The starting design is a minibinder of 82 residues set against ferredoxin, an iron-sulfur electron carrier, from Rhodymeniophycidae.

Target: MRVYDVEIQLYGETHMIPIDEDLTLLEGIEEFGLEVLYSCRAGVCMTCAAKILAGDVDLGAASITDDLKDQGYVLTCSGFPRSEGIKLEMNHFDDAYEKQYGQFENDN

Starting design: PSLEQERRRPMRKFFRLAKKLLNKWRNMSLDEVADKLLEHPELINPFRHVLMFPEESGFSEDELRRVREIVEHYRRVVAAQQ

This is the structural model for those sequences.
């Protein structure tokens, strides 16, 4: 069973945390004791969105567009660590939401 | 600031989007709504979110019933395209 050290940037602080390859990123961060935002835990609502700055992550069954996947977004409730050297920047709901849904909110 | 308060803003945005789409499509048949969802599949997610948190959504029973119909019909449409 592999365990990866993941660098987490959260509220202006950097944490190095060990995450088992079988845990979602969210589960690993919670096990370490950090306070993270989530809601649905099912890859739907994007509250847990983070941005991959480095490393490889299995995105899982996240319901985000290919465009967001290509830009390095992950829903931490459904993503799994898959390499050493992962760096995640937490709390990317607002920009992920605007990119995926912004065109649908701007009707007058 | 509490975690509950910080979770509420994203939830409210998703509920608001779902309500907007439901109102925009209120006079469409389920087939017409499914066609819109096929063009923009990510738009199913606000409706799925409402059904996960129906009491927090503020949707009426009539609105919830239509959301269920939309999601169920779209699922059947997608399954038929395999």
């Amino acid at each position: 069973m592999r365990v990866y050290d993941v660098e987490i940037q959260l509220y202006g602080e950097t944490h190095m945390i060990p995450i088992d390859e079988d845990l979602t990123l969210l589960e690993g961060i919670e096990e370490f004791g950090l306070e993270v935002l989530y809601s649905c835990r099912a890859g739907v609502c994007m509250t847990c969105a983070a941005k991959i700055l480095a490393g490889d992550v299995d995105l899982g069954a996240a319901s985000i567009t290919d465009d967001l996947k290509d830009q390095g977004y992950v829903l931490t409730c459904s993503g799994f660590p898959r390499s050493e050297g992962i760096k995640l920047e937490m709390n990317h709901f607002d920009d992920a939401y605007e990119k995926q849904y912004g065109q649908f909110e701007n009707d007058n | 600031p509490s975690l509950e308060q910080e979770r509420r803003r994203p939830m409210r945005k998703f509920f608001r989007l779902a309500k907007k789409l439901l109102n925009k499509w209120r006079n469409m048949s389920l087939d017409e709504v499914a066609d819109k969802l096929l063009e923009h599949p990510e738009l199913i997610n606000p409706f799925r979110h409402v059904l996960m948190f129906p009491e927090e959504s503020g949707f009426s029973e009539d609105e919830l019933r239509r959301v269920r119909e939309i999601v169920e019909h779209y699922r059947r449409v997608v399954a038929a395209q395999q």

The binder's first helix runs from the target's Leu37 past Phe93, Tyr97 and Tyr101 to Asp107. Its third helix meets the target's Tyr101 and the loops bearing Cys40, Val44 and Ser63. All structures and changes in binding here are predictions, not measurements. Each step alters the binder and is compared with the reference, the best design so far.

## Step 1

Problem: What does methionine in place of Leu43 do?

Solution: Predicted binding is about unchanged. Leucine rests against the target's Tyr101 and Phe104, while the more flexible methionine keeps only Phe104. The reference stays.

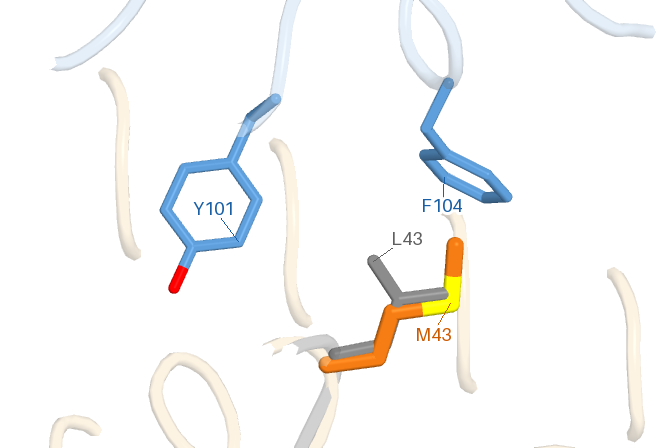
Methionine in place of Leu43 near target Tyr101 and Phe104, with the old side chain gray, the new orange and target residues blue. Here and below, any dashes link polar atoms that lie close in one sampled model; the text goes by what most predictions agree on, which may be fewer bonds.

## Step 2

Problem: How does methionine fare in place of Phe53, in a loop?

Solution: It scores level with the reference and is not kept. The ring lay against the target's Cys40, whereas methionine only grazes Ser39.

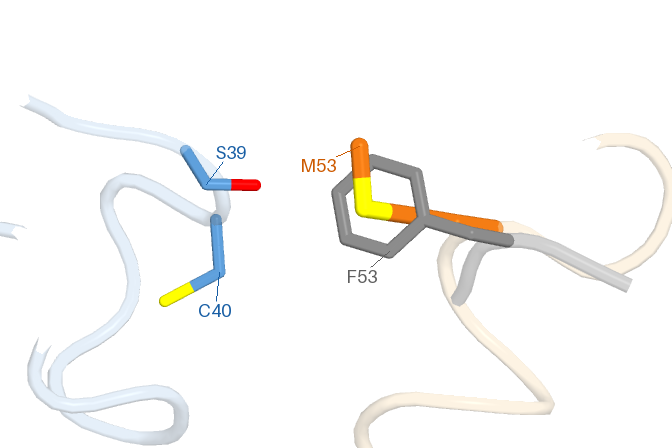
Methionine in place of Phe53, with target Ser39 and Cys40.

## Step 3

Problem: What follows from methionine in place of Glu6 and tyrosine in place of Leu17?

Solution: The pair is predicted to destabilize the complex and is dropped. Methionine trades a hydrogen bond to the target's Tyr11 for packing, and the bulkier tyrosine reaches the target's Glu105 but leaves Tyr97. Either replacement could be responsible.

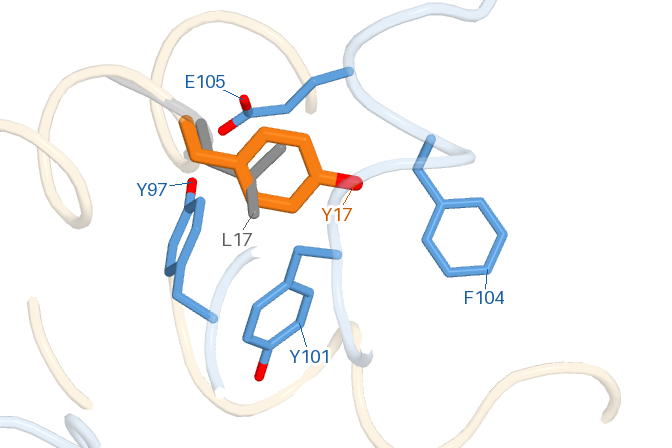
Tyrosine in place of Leu17, with target Tyr97, Tyr101, Phe104 and Glu105.

## Step 4

Problem: Does asparagine in place of Glu42 matter?

Solution: The predicted effect is neutral, so glutamate stays. The shorter side chain loses packing against the target's Thr65 and Tyr101, but the backbone hydrogen bond to Tyr101 survives.

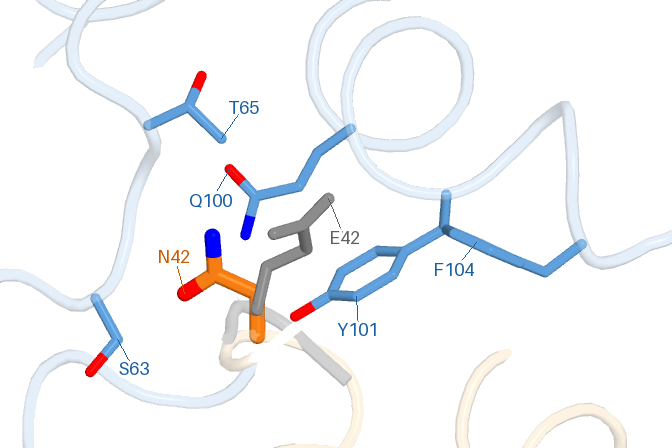
Asparagine in place of Glu42, with target Thr65, Gln100 and Tyr101.

## Step 5

Problem: What about glutamine in place of Pro10, in the first helix?

Solution: It is predicted to boost binding and becomes the reference. Glutamine keeps proline's contact with the target's Phe93 but not Thr47. The binder's Arg7 gains a hydrogen bond to target Ser39, while its Glu6 loses one to target Tyr11. With contacts so mixed, the benefit may come from removing a proline, which strains helices.

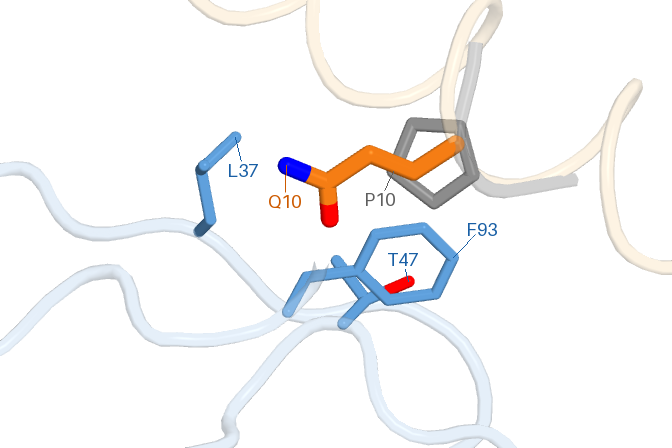
Glutamine in place of Pro10, with target Leu37, Thr47 and Phe93.

## Step 6

Problem: How does methionine in place of Arg48 compare?

Solution: It is expected neither to help nor to hurt, and arginine remains. Both pack against the target's Val44, so arginine's hydrogen bond to target Ser63 appears dispensable.

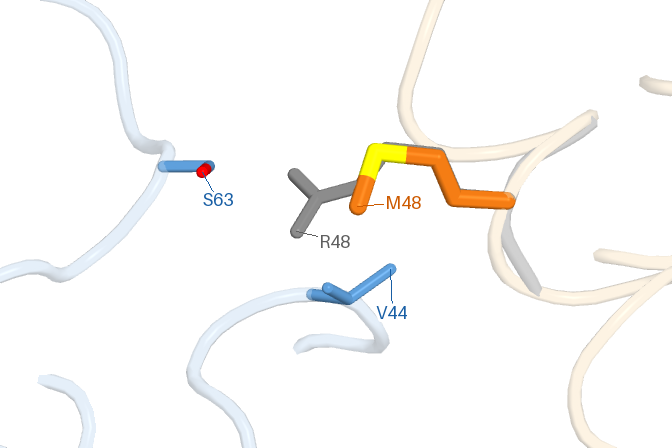
Methionine in place of Arg48, with target Val44 and Ser63.

## Step 7

Problem: What happens with leucine in place of Phe53?

Solution: The predicted effect is negative, and the reference stands. Leucine loses the target's Cys40 and only brushes Ser39. Methionine did likewise without penalty on an earlier reference, so these contacts do not explain the difference.

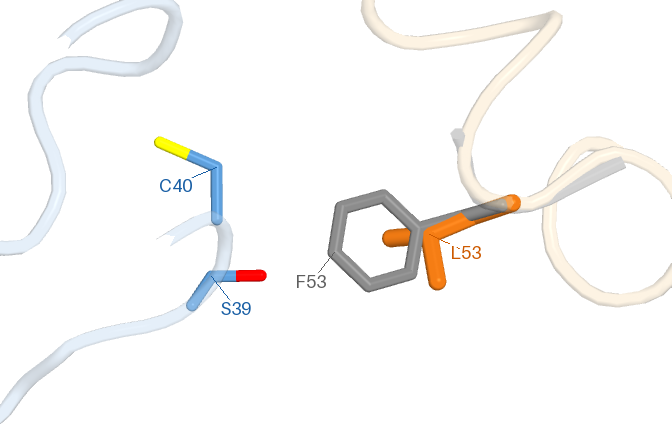
Leucine in place of Phe53, with target Ser39 and Cys40.

## Step 8

Problem: And tyrosine in place of Phe53?

Solution: Predicted binding holds steady, so phenylalanine stays. Tyrosine preserves packing on the target's Cys40 and adds hydrogen bonds to Ser39 and the loop's backbone. These may merely replace bonds to water.

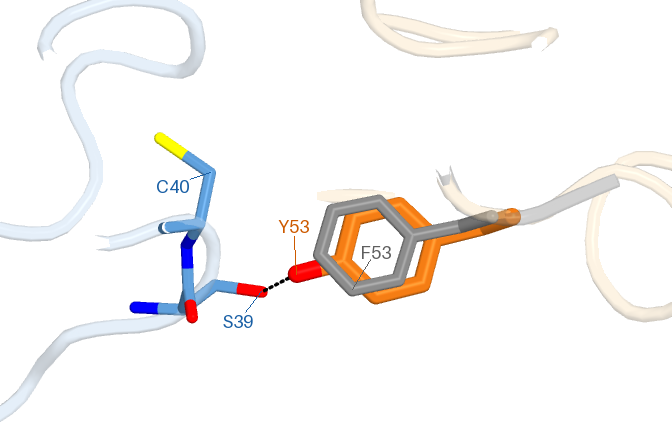
Tyrosine in place of Phe53, with target Ser39 and Cys40.

## Step 9

Problem: What comes of valine in place of Glu42 and alanine in place of His49?

Solution: Together they are predicted to stabilize the complex, and both enter the reference. Valine keeps the target's Gln100 and Tyr101 but leaves Thr65 and Phe104. Alanine, like histidine, hardly reaches the target. The binder's Met11 now packs against target Cys45 and Thr47, perhaps because smaller side chains let the binder settle. Neither replacement can be credited alone.

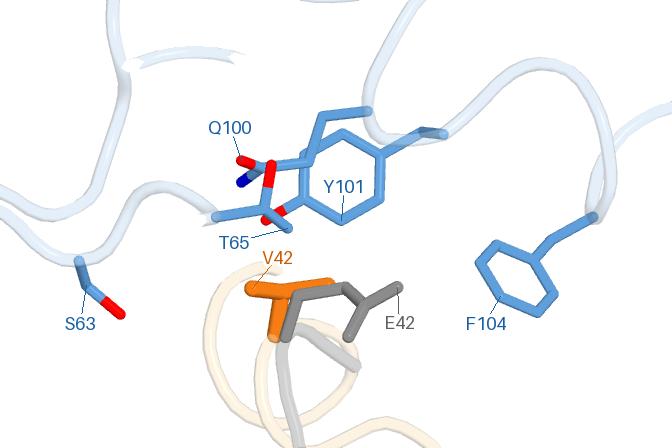
Valine in place of Glu42, with target Thr65, Gln100, Tyr101 and Phe104.

## Step 10

Problem: How does leucine do in place of Phe14?

Solution: It scores above the reference and is carried forward. Leucine retains the target's Cys45, Tyr97 and Tyr101 while giving up Met46 and Phe93. A smaller nonpolar side chain may fit more comfortably, though the contacts alone do not explain the gain.

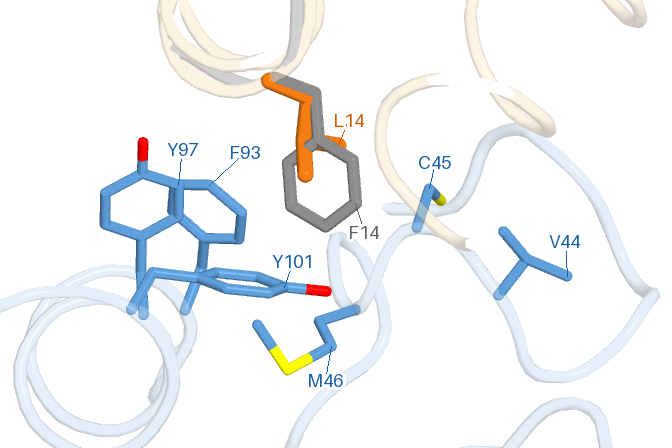
Leucine in place of Phe14, with target Cys45, Met46, Phe93, Tyr97 and Tyr101.

## Step 11

Problem: What does isoleucine in place of Lys13 change?

Solution: The predicted effect is negligible, and lysine stays. Isoleucine still packs against the target's Phe93 and Tyr97, but loses the salt bridge to Asp94 and the backbone hydrogen bond to Tyr97. Packing seems to suffice here.

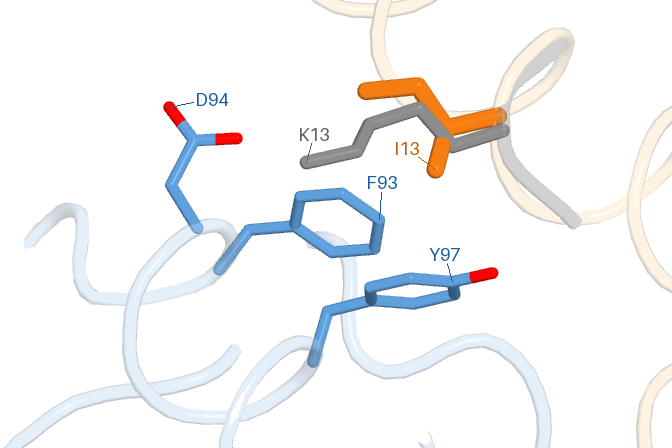
Isoleucine in place of Lys13, with target Phe93, Asp94 and Tyr97.

## Step 12

Problem: How does arginine fare in place of Pro46, in the third helix?

Solution: It is predicted to diminish binding and is set aside. Arginine keeps proline's packing on the target's Tyr101 and adds hydrogen bonds to that residue and Val44's backbone. However, the binder's Leu14 loses target Tyr101, and burying a large charged group may cost more than the bonds repay.

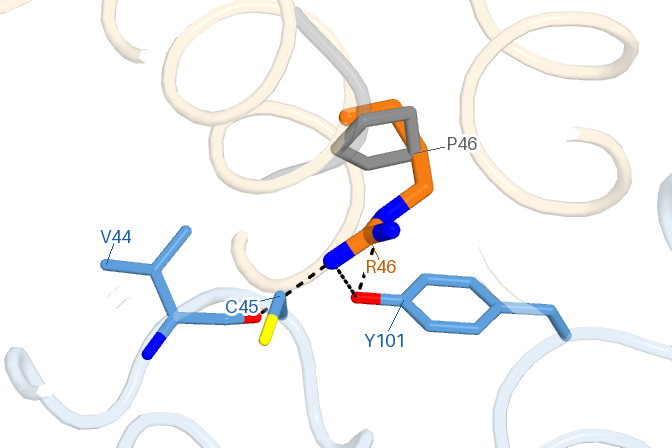
Arginine in place of Pro46, with target Val44, Cys45 and Tyr101.

## Step 13

Problem: What is the effect of arginine in place of Lys24?

Solution: The design scores on a par with the reference, which stands. Arginine keeps the salt bridge to the target's Asp107 and adds hydrogen bonds to the backbone from Phe104 to Asn106. Bonds near a chain's end, which is often mobile, may be worth little.

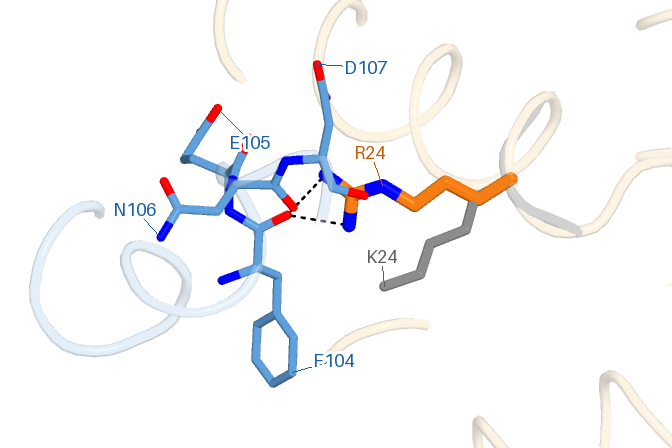
Arginine in place of Lys24, with target Phe104 through Asp107.

## Step 14

Problem: What if glutamate returns in place of Val42?

Solution: No real change in binding is predicted, and valine remains. Glutamate exchanges the target's Ile64 for Phe104 and keeps the backbone hydrogen bond to Tyr101. This hints that Ala49 mattered in step 9, although the reference has since changed.

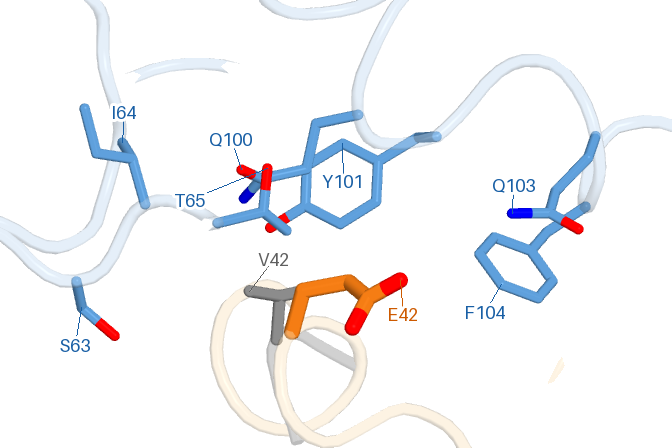
Glutamate in place of Val42, with target Ile64, Thr65, Tyr101 and Phe104.

## Step 15

Problem: What does alanine in place of Asn45 do?

Solution: The predicted result is a tie, so asparagine stays. Alanine still touches the target's Val44 but gives up the hydrogen bonds to Ser63, which again looks like an optional partner.

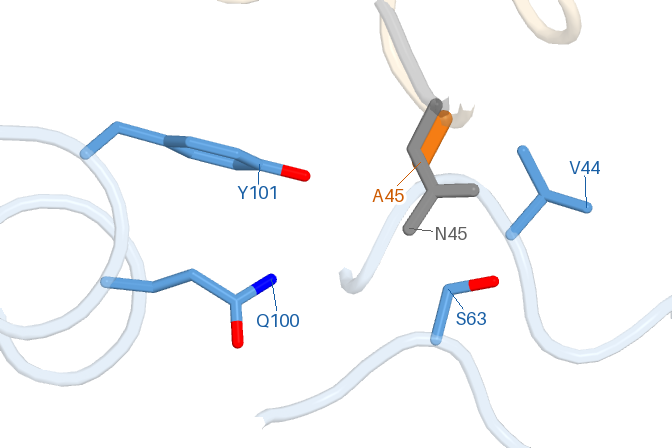
Alanine in place of Asn45, with target Val44 and Ser63.

## Step 16

Problem: How do phenylalanine in place of Met11 and arginine in place of Leu14 fare together?

Solution: They are expected to hurt binding severely and are discarded. Phenylalanine loses the target's Thr47. Arginine hydrogen-bonds to the backbone of target Cys45 but no longer packs against it or Tyr101, and the binder's Arg7 lets go of target Tyr38 and Ser39. A charge in this nonpolar patch is a plausible cause, but neither replacement is tested alone.

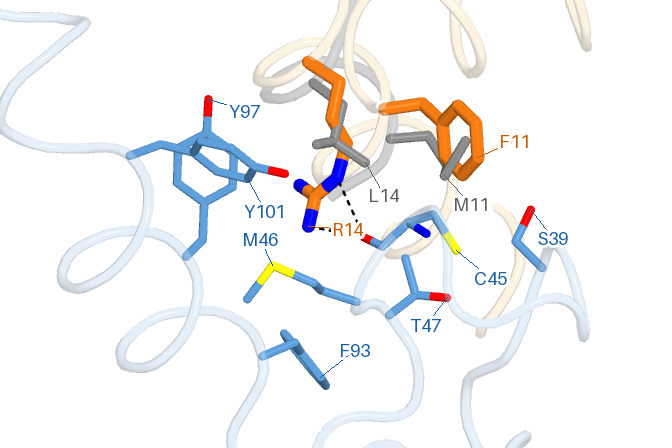
Arginine in place of Leu14 and phenylalanine in place of Met11, with target Ser39, Cys45, Thr47, Tyr97 and Tyr101.

## Step 17

Problem: Does phenylalanine in place of Met52 make a difference?

Solution: Predicted binding barely moves, and methionine stays. The ring extends packing from the target's Val44 to Cys40 and Ala42, but covering more of this loop brings no evident return.

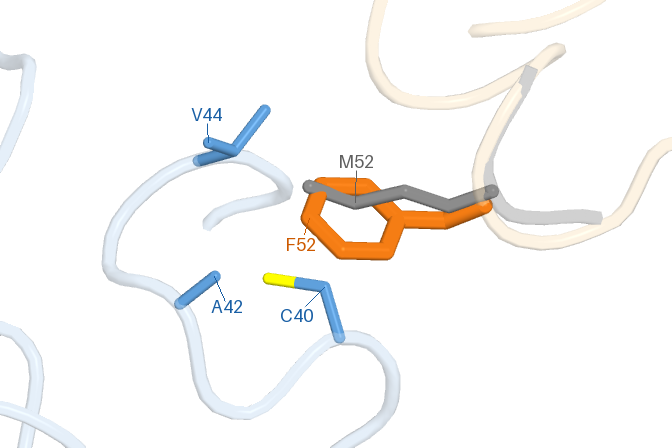
Phenylalanine in place of Met52, with target Cys40, Ala42 and Val44.

## Step 18

Problem: What happens with proline in place of Leu14?

Solution: It scores about the same as the reference and is not adopted. Proline keeps the target's Tyr97, loses Cys45 and Tyr101, and would normally disturb a helix. The contacts do not explain this tolerance.

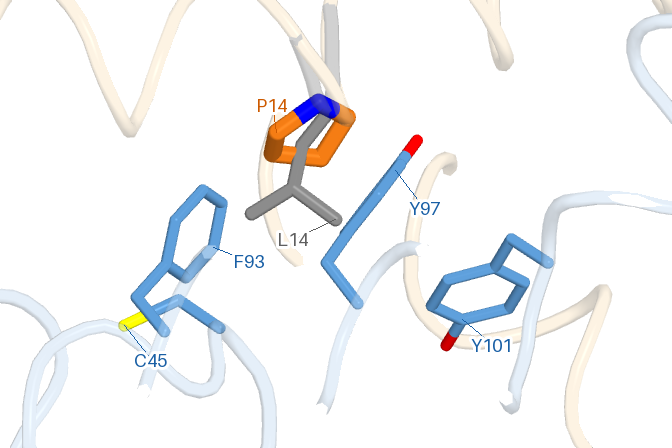
Proline in place of Leu14, with target Cys45, Tyr97 and Tyr101.

## What the target wants

The best design is the reference from step 10, carrying Gln10, Leu14, Val42 and Ala49. It scores far above the start, with a confidently predicted interface.

Final design: PSLEQERRRQMRKLFRLAKKLLNKWRNMSLDEVADKLLEHPVLINPFRAVLMFPEESGFSEDELRRVREIVEHYRRVVAAQQ

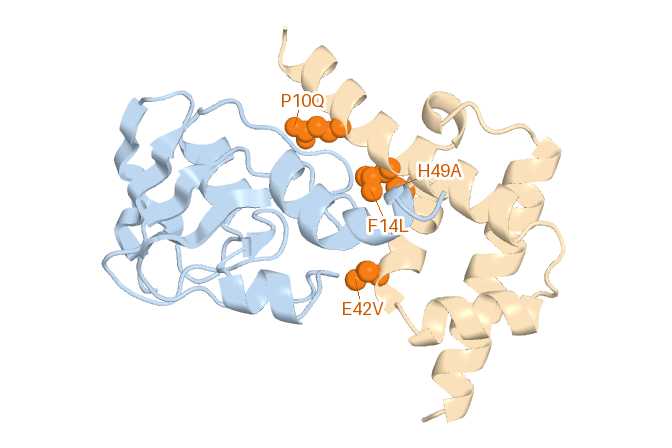
The final complex, with the target pale blue, the binder pale orange and side chains that differ from the start as orange spheres.

The predictions favor nonpolar packing against the target's Cys45, Phe93, Tyr97, Tyr101 and Phe104, supplied by binder positions 11, 13, 14, 17, 43 and 46. They prefer leucine to phenylalanine at binder position 14, glutamine to proline at 10, and valine at 42 paired with alanine at 49, though 42 itself is tolerant. An aromatic ring is the safest choice at 53, beside the target's Cys40.

Around this core, the binder's Arg9, Lys13 and Lys24 pair with the target's Asp94 and Asp107, but extra hydrogen bonds at binder positions 24 and 53 bring no predicted gain. The predictions argue against arginine at binder position 46, leucine at 53, methionine at 6 with tyrosine at 17, and above all phenylalanine at 11 with arginine at 14.